Interviewer: What is the target?

Designer: A guanylate kinase-like domain-containing protein from Candidatus Liptonbacteria. The site is a mostly helical surface beside an exposed strand. All structures and outcomes here are computed, with nothing measured in an assay.

Interviewer: The target sequence is: MIVTLTGASGVGKSSIMKGALERLGPSARILESCTTRAPRPSDLPSEYRYLDSREFQAVRAEGRFLWTVEVHGASYGTPKIAVLAALSEPQRLSFMILVPDVLRILDAFVRNVMGADADHHLTSFFVLSPGPAELHARLVRRGDGEAAIVRRLNDCFAWEAEARASGIPYIFIENSGPLANAVRRVRSVLS

The starting 64-residue minibinder is: QLRIHVDFGNAEFLITKRRIDVDDDDDDSRKWEVEIEILNPRGLSPEELRFLSLLLAYFMLRSR

Folding the sequences together gives this model.
């Protein structure tokens, strides 16, 4: 089964995913994607396979990615075989952090492949913003520049509105309390 | 502007999503123009057409 987390930058998606993985143990993993960007200290183990541009384009030319996107000169993509493997193992939880537009593609793919059973193979969480002041404080602590912080604050409302109107059956995660509450909610839904 | 390449079966799609500039004061509805291009314009199989229909539902009907 695939489990996705979506939400505005700085809402704590990676921390929630890490907390859930720690508590679920070996039945849960990250569904590995590929990128050409340099590793960041905040990246989780197995979150990405890091490729150079030549390697990435070779994999893409072979049709091995379900989707690819280019953002600020870096490429991202998810291997088809990783998605199909996660769908074939309903007792194993494969976690991903995805932006809304990529989740739309994944949801369409899962509905096409699984038909009426799609909801048993994909669970999509949307992590709500904790509110403008707390989000600002979180982004400052992360070391984001002022212009990037302002853009993220402006985007958070639009992301939530789009999520509610999207037709994707999101499970919304409250994010105004301790991290453990959000982690517990995710585990409760998945059990 | 966002460009996503999608590979499904023998079909390749390019999804382009671009924010429409609207004079802000009115409206701020965050309108988007979305285009889905078929990069290899061969006939699509029934399964590929069904996938395209799901993409259209998610990208065209919900972006307003």
């Amino acid at each position: 089964m695939i489990v996705t987390l979506t939400g505005a930058s700085g809402v704590g998606k990676s921390s929630i995913m890490k907390g859930a993985l720690e508590r679920l143990g070996p039945s849960a993993r990250i569904l590995e994607s590929c990128t050409t960007r340099a590793p960041r200290p905040s990246d989780l183990p197995s979150e990405y396979r890091y490729l150079d541009s030549r390697e990435f384009q070779a994999v893409r030319a072979e049709g091995r990615f379900l989707w690819t996107v280019e953002v600020h000169g870096a490429s991202y993509g998810t291997p088809k075989i990783a998605v199909l493997a996660a769908l074939s193992e309903p007792q194993r939880l494969s976690f991903m952090i995805l932006v809304p537009d990529v989740l739309r593609i994944l949801d369409a793919f899962v509905r096409n492949v699984m038909g009426a059973d799609a909801d048993h193979h994909l669970t999509s969480f949307f992590v709500l913003s904790p509110g403008p002041a707390e989000l600002h404080a979180r982004l400052v602590r992360r070391g984001d520049g002022e212009a990037a912080i302002v853009r993220r604050l402006n985007d958070c409302f639009a992301w939530e509105a789009e999520a509610r109107a999207s037709g994707i059956p999101y499970i919304f995660i409250e994010n105004s309390g301790p991290l453990a509450n959000a982690v517990r909610r995710v585990r409760s839904v998945l059990s | 502007q966002l460009r996503i390449h999608v590979d499904f079966g023998n079909a390749e799609f390019l999804i382009t999503k671009r924010r429409i500039d609207v004079d802000d004061d009115d409206d701020d509805s965050r309108k988007w123009e979305v285009e889905i291009e078929i990069l290899n314009p061969r006939g699509l199989s029934p399964e590929e057409l069904r996938f395209l229909s799901l993409l259209l539902a998610y990208f065209m009907l919900r972006s307003r």

Each step edits the parent sequence, the best binder so far. Are Arg50→Met, Leu55→Phe, Phe59→Leu and Arg62→Gln bad news for binding?

Designer: Yes, very bad news, the predictions say. In the parent, Arg50 and Arg62 hydrogen-bond to the target's backbone, while Leu55 and Phe59 pack against its Ile105. The variant has no reliable placement, so I can't say which change matters.

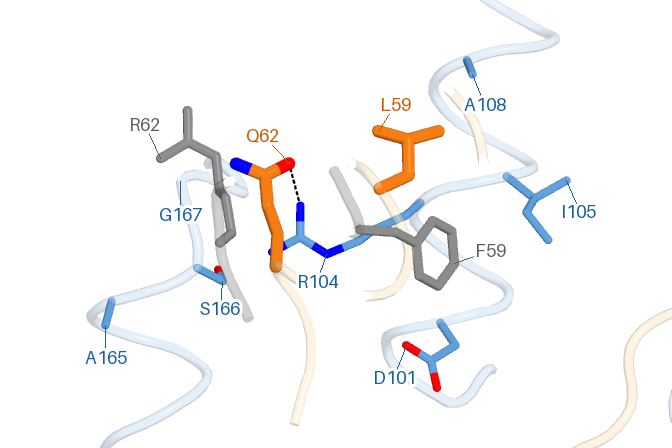
Arg62→Gln and Phe59→Leu near target Arg104, Ile105 and Ser166, with old side chains gray, new ones orange and target residues blue. The close-ups each come from a single predicted structure, whose polar contacts are dashed; only those that persist from model to model count as bonds in the text.

Interviewer: Could Gly9→Leu with Ser29→Leu weaken the interaction?

Designer: Yes, it likely weakens it greatly. Gly9 only grazes target Lys80, and Ser29 has no stable contact, yet the variant cannot be placed with confidence. These loop residues' contacts don't explain that.

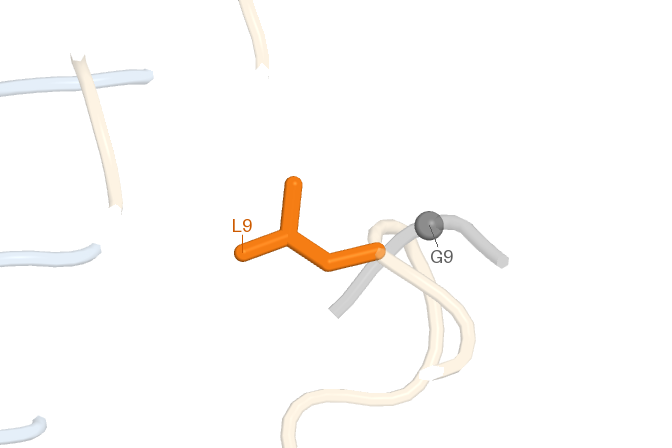
Gly9→Leu, overlaid on the parent's pose, with no target residue close enough to draw.

Interviewer: Rate Phe8→Arg, Lys17→Arg, Arg30→Leu and Arg50→Ala as positive, negative or null for affinity.

Designer: Strongly negative, most likely. Arg17 adds a salt bridge to target Glu162, but Ala50 loses the backbone hydrogen bonds and Leu30 a faint touch on target Asp155. Arg8 puts a charge where an aromatic ring lay against target Phe109. That may be costly, though it isn't tested alone.

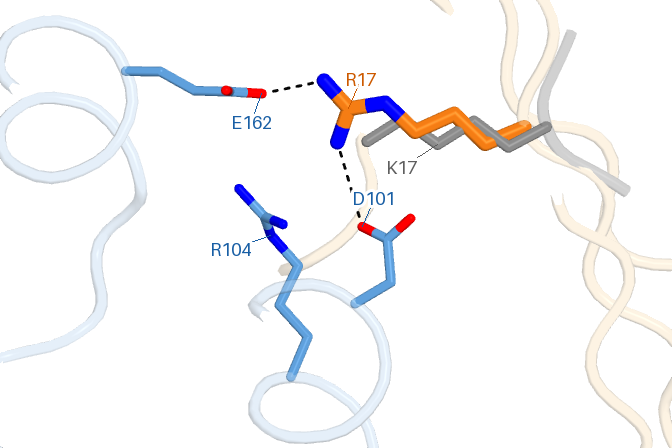
Lys17→Arg with target Asp101, Arg104 and Glu162.

Interviewer: Is binding lost with Arg50→Ala and Tyr58→Pro?

Designer: Yes, predicted binding declines sharply. Ala50 again gives up its hydrogen bonds. Tyr58 bonded to target Arg104, Asp107 and Arg111, whereas proline only rests against Arg104. Binder Phe51 and Phe59 also lose contacts, suggesting that proline distorts their helix.

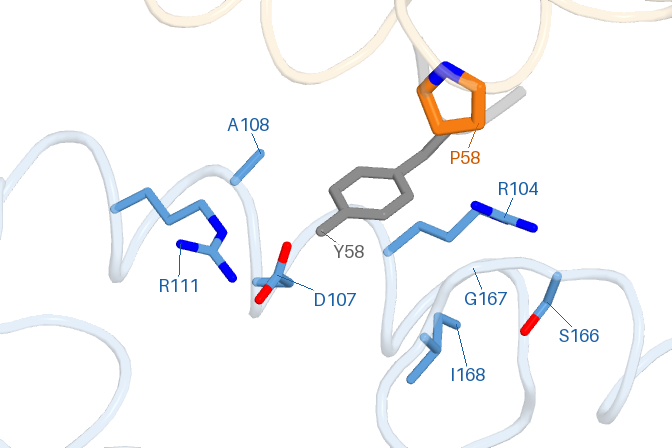
Tyr58→Pro with target Arg104, Asp107 and Arg111.

Interviewer: Up, down or flat: binding after Trp32→Tyr and Leu61→Pro?

Designer: Up, by prediction, so this becomes the parent sequence. Trp32 brushed target Glu162, Tyr32 makes no lasting contact, and position 61 makes none before or after. The contacts leave the gain unexplained.

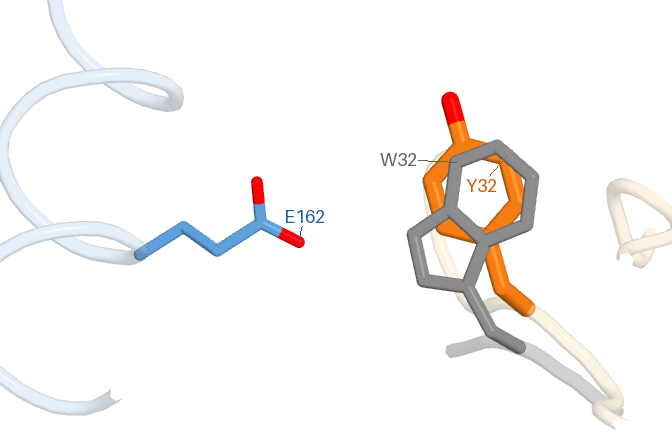
Trp32→Tyr with target Glu162.

Interviewer: Tag the Phe8→Tyr, Asp28→Pro variant: better, worse or tie.

Designer: A predicted tie, so the parent stays. Tyr8 keeps the ring against target Phe109 and exchanges packing on Asn112 for a hydrogen bond, perhaps an even trade. Pro28 gains only a glancing touch on target Ala158.

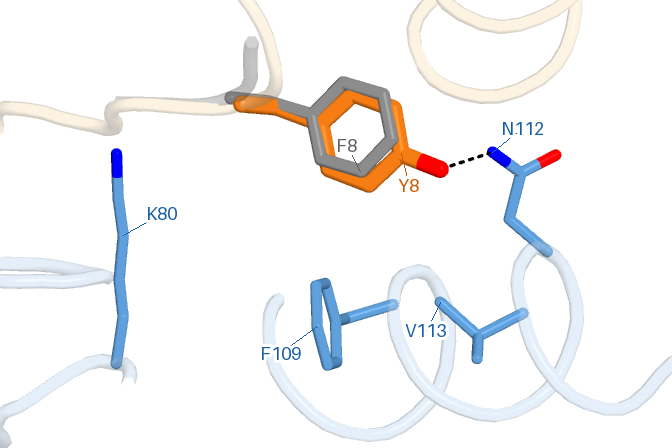
Phe8→Tyr with target Phe109 and Asn112.

Interviewer: Are His5→Trp and Leu54→Phe bad news?

Designer: No, neither good nor bad in the model. Trp5 still meets target Arg60 and pairs with Thr68 through the backbone, which needs no particular side chain. Phe54 covers the same target residues as leucine: Ala108, Arg111 and Asn112. Neither edit is kept.

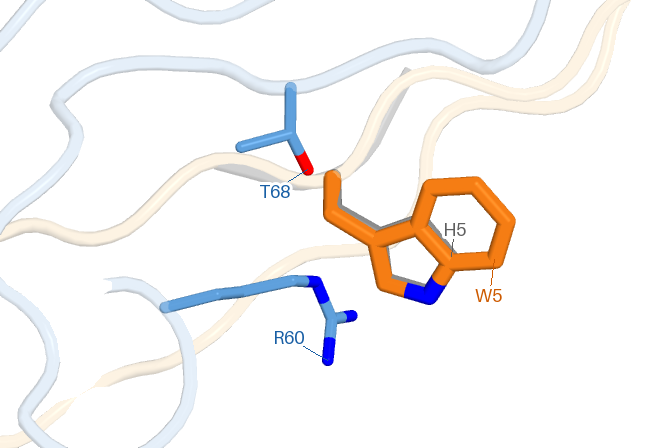
His5→Trp with target Arg60 and Thr68.

Interviewer: Could Tyr58→Gln with Arg62→Leu weaken the interaction?

Designer: Unlikely; it should strengthen it, and both edits carry forward. Gln58 gives up the ring's wider contacts but keeps hydrogen bonds to target Arg104 and Asp107. Position 62 is by now out of contact with either side chain. Elsewhere, binder Tyr32 gains a hydrogen bond to target Glu162. A compact, neutral amide may suit that charged patch, but the two edits share the credit.

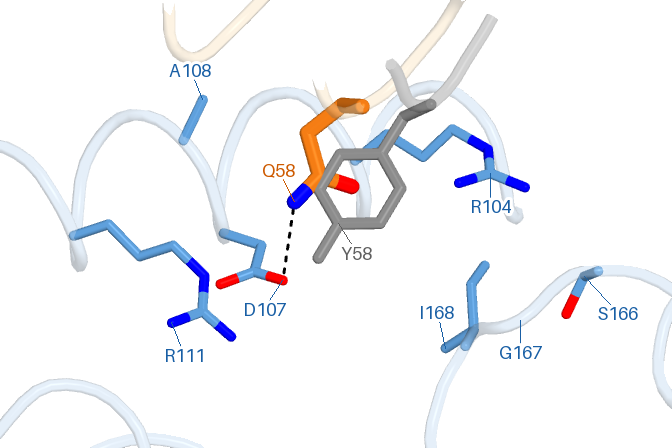
Tyr58→Gln with target Arg104, Asp107 and Arg111.

Interviewer: Positive, negative or null for affinity: Gly9→Ala, Leu54→Phe, Gln58→Glu and Phe59→Ile?

Designer: Very negative, most likely. Ala9 and Phe54 leave their contacts unchanged. Glu58 forms a salt bridge with target Arg104 but sets its negative charge beside Asp107. Ile59 loses all of phenylalanine's packing on target Asp101, Arg104 and Ile105. Repulsion and lost packing are both plausible causes.

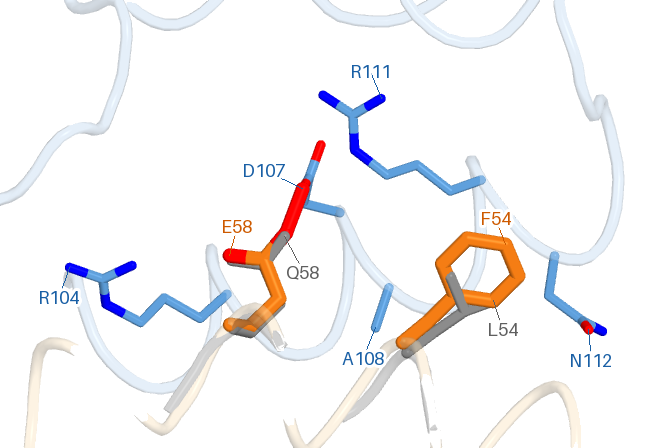
Gln58→Glu and Leu54→Phe with target Arg104, Asp107, Ala108 and Asn112.

Interviewer: Is binding lost with Ile4→Leu and Ile15→Val?

Designer: No, it's predicted to be preserved, and the parent stands. Leu4 adds target Val102 to its hydrophobic contacts, while the shorter Val15 no longer reaches target Ile105. The two may offset each other.

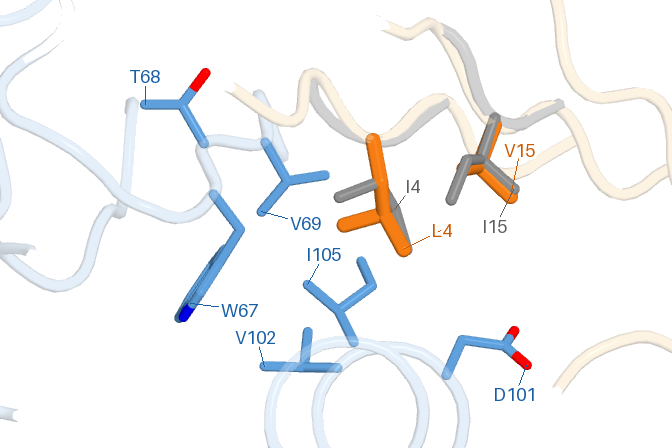
Ile4→Leu and Ile15→Val with target Val69, Val102 and Ile105.

Interviewer: Up, down or flat after Thr16→Ser and Val34→Ile?

Designer: Flat, as modelled, so neither is adopted. Both are conservative changes at strand positions that don't engage the target before or after.

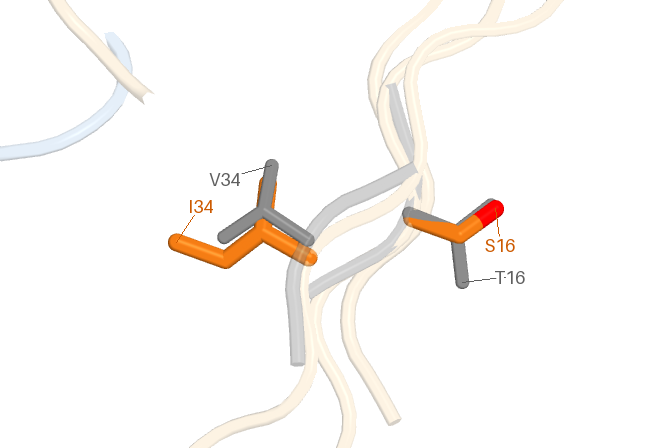
Thr16→Ser and Val34→Ile, with no target residue near enough to show.

Interviewer: Better, worse or tie for Tyr32→Ala with Leu54→Ile?

Designer: Worse, by prediction. Alanine loses tyrosine's packing and hydrogen bond with target Glu162, whereas Ile54 keeps leucine's partners. That points to position 32, although the branched isoleucine could also sit less comfortably in the helix.

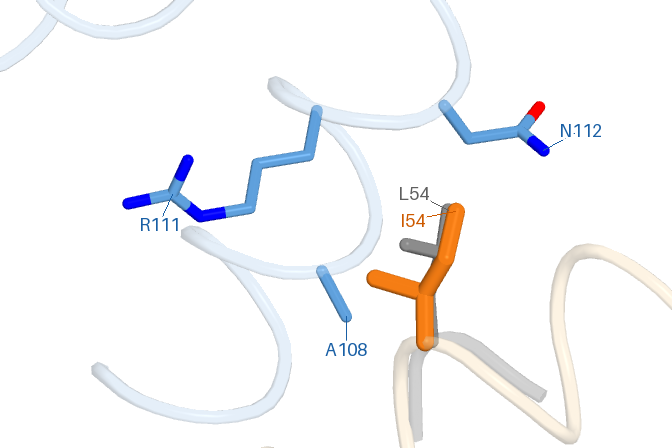
Leu54→Ile with target Ala108, Arg111 and Asn112.

Interviewer: Are Gly9→Glu, Val34→Ile, Glu47→Asp and Arg50→Ala bad news?

Designer: No, the expected effect is neutral, and the parent stays. Position 34 is out of contact, and the others touch the target only lightly, before and after. Even Arg50 merely skims target Arg111 and Asn112 in this parent, so alanine probably has little to lose.

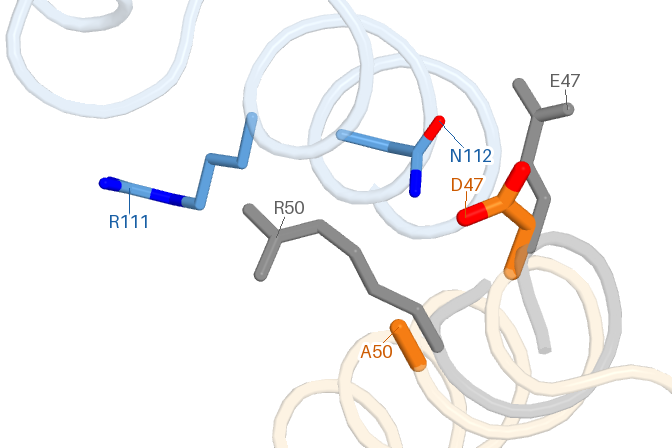
Arg50→Ala and Glu47→Asp with target Arg111 and Asn112.

Interviewer: Could Ile4→Tyr and Lys17→Arg weaken the interaction?

Designer: Unlikely; it should stay similar. Tyr4 keeps isoleucine's contacts and reaches target Val102. Arg17 retains the salt bridge to target Asp101 but approaches the like-charged Arg104, and binder Tyr32 and Gln58 each lose a hydrogen bond. Gains and losses seem to balance, and the parent is unchanged.

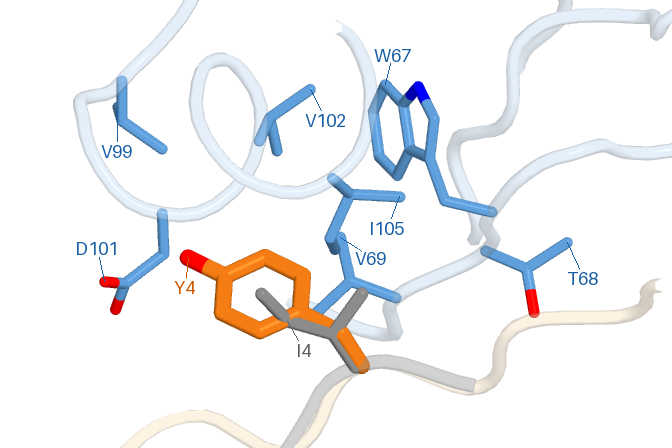
Ile4→Tyr with target Val69, Asp101, Val102 and Ile105.

Interviewer: Rate Asp7→Leu, Phe8→Tyr, Asp28→Pro and Ser29→Leu for affinity.

Designer: Positive, most likely, and all four join the parent sequence. Leu7 packs against target Phe65 instead of Gly63, keeping its backbone bonds to Leu66 and Lys80. Leu29 reaches target Ala161 and Ala165, which serine didn't. Tyr8 hydrogen-bonds to target Asn112, and Pro28 stays clear. Those last two edits tied earlier, so I suspect the leucines' new hydrophobic contacts. Leu29 also appeared in the second step's setback, which hints that Gly9→Leu, or the different parent, was responsible there.

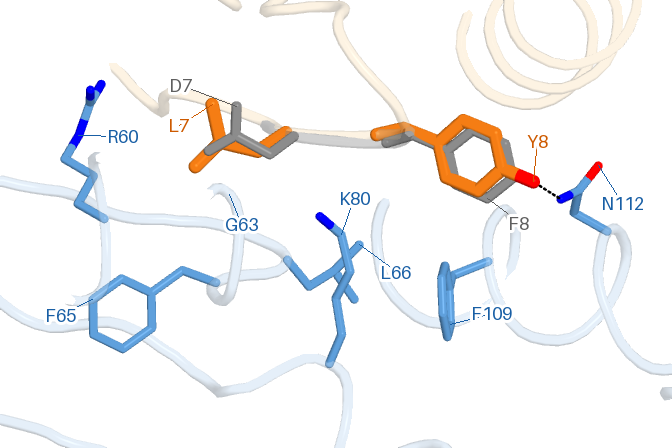
Asp7→Leu and Phe8→Tyr with target Phe65, Leu66, Lys80, Phe109 and Asn112.

Interviewer: Is binding lost with Gln1→Met and Gly9→Glu?

Designer: No, it should be preserved, and neither edit is retained. Position 1 stays off the target, and Glu9 gives up only a marginal touch on target Lys80.

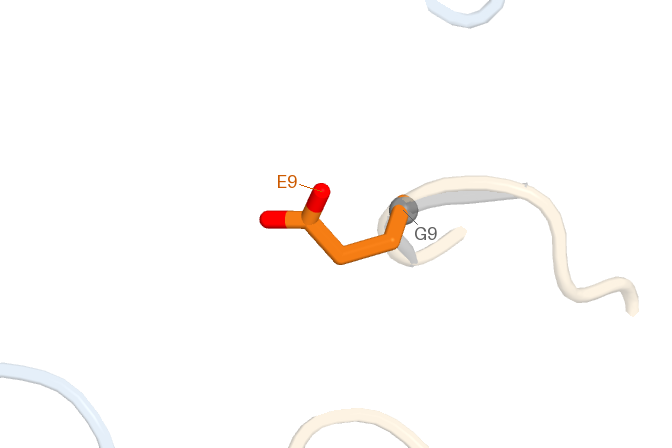
Gly9→Glu, with no target residue within drawing range.

Interviewer: Which design is best overall?

Designer: The one carrying Asp7→Leu, Phe8→Tyr, Asp28→Pro, Ser29→Leu, Trp32→Tyr, Tyr58→Gln, Leu61→Pro and Arg62→Leu. Its predicted binding is far better than at the start, with a confidently modelled interface.

Its sequence is: QLRIHVLYGNAEFLITKRRIDVDDDDDPLRKYEVEIEILNPRGLSPEELRFLSLLLAQFMPLSR

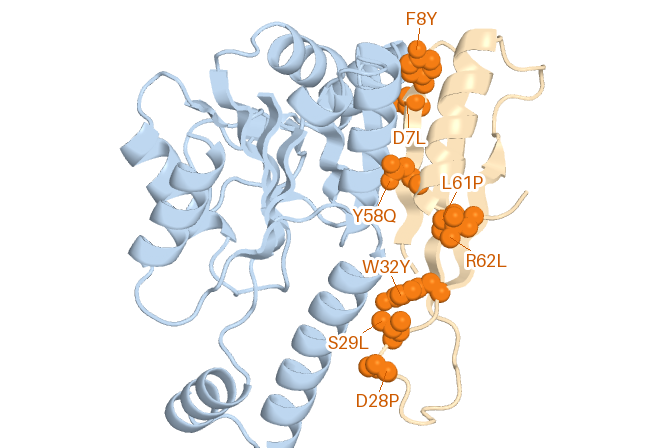
The final complex, target pale blue and binder pale orange, with side chains that differ from the start as orange spheres.

Interviewer: What does this target want from a binder?

Designer: The predictions favor a strand whose backbone, at binder positions 5 and 7, pairs with target Thr68 and Leu66. Beside it, they favor hydrophobic side chains at binder positions 4, 6, 15, 51, 54, 55 and 59 over target Ile105, Ala108 and Phe109, with an aromatic ring at 8. Leucines at 7 and 29 appear to extend that cover to target Phe65, Ala161 and Ala165.

Around the edge, the best model pairs binder Lys17 with target Asp101, Glu12 with Arg60, Arg30 with Asp155 and Glu162, and Tyr32 with Glu162. Binder Gln58 offers neutral hydrogen bonding to target Arg104 and Asp107.

The predictions argue against proline or glutamate at 58, arginine at 8, leucine at 9, and smaller side chains replacing Phe59 or Tyr32. Each came with other edits, so these warnings remain inferences.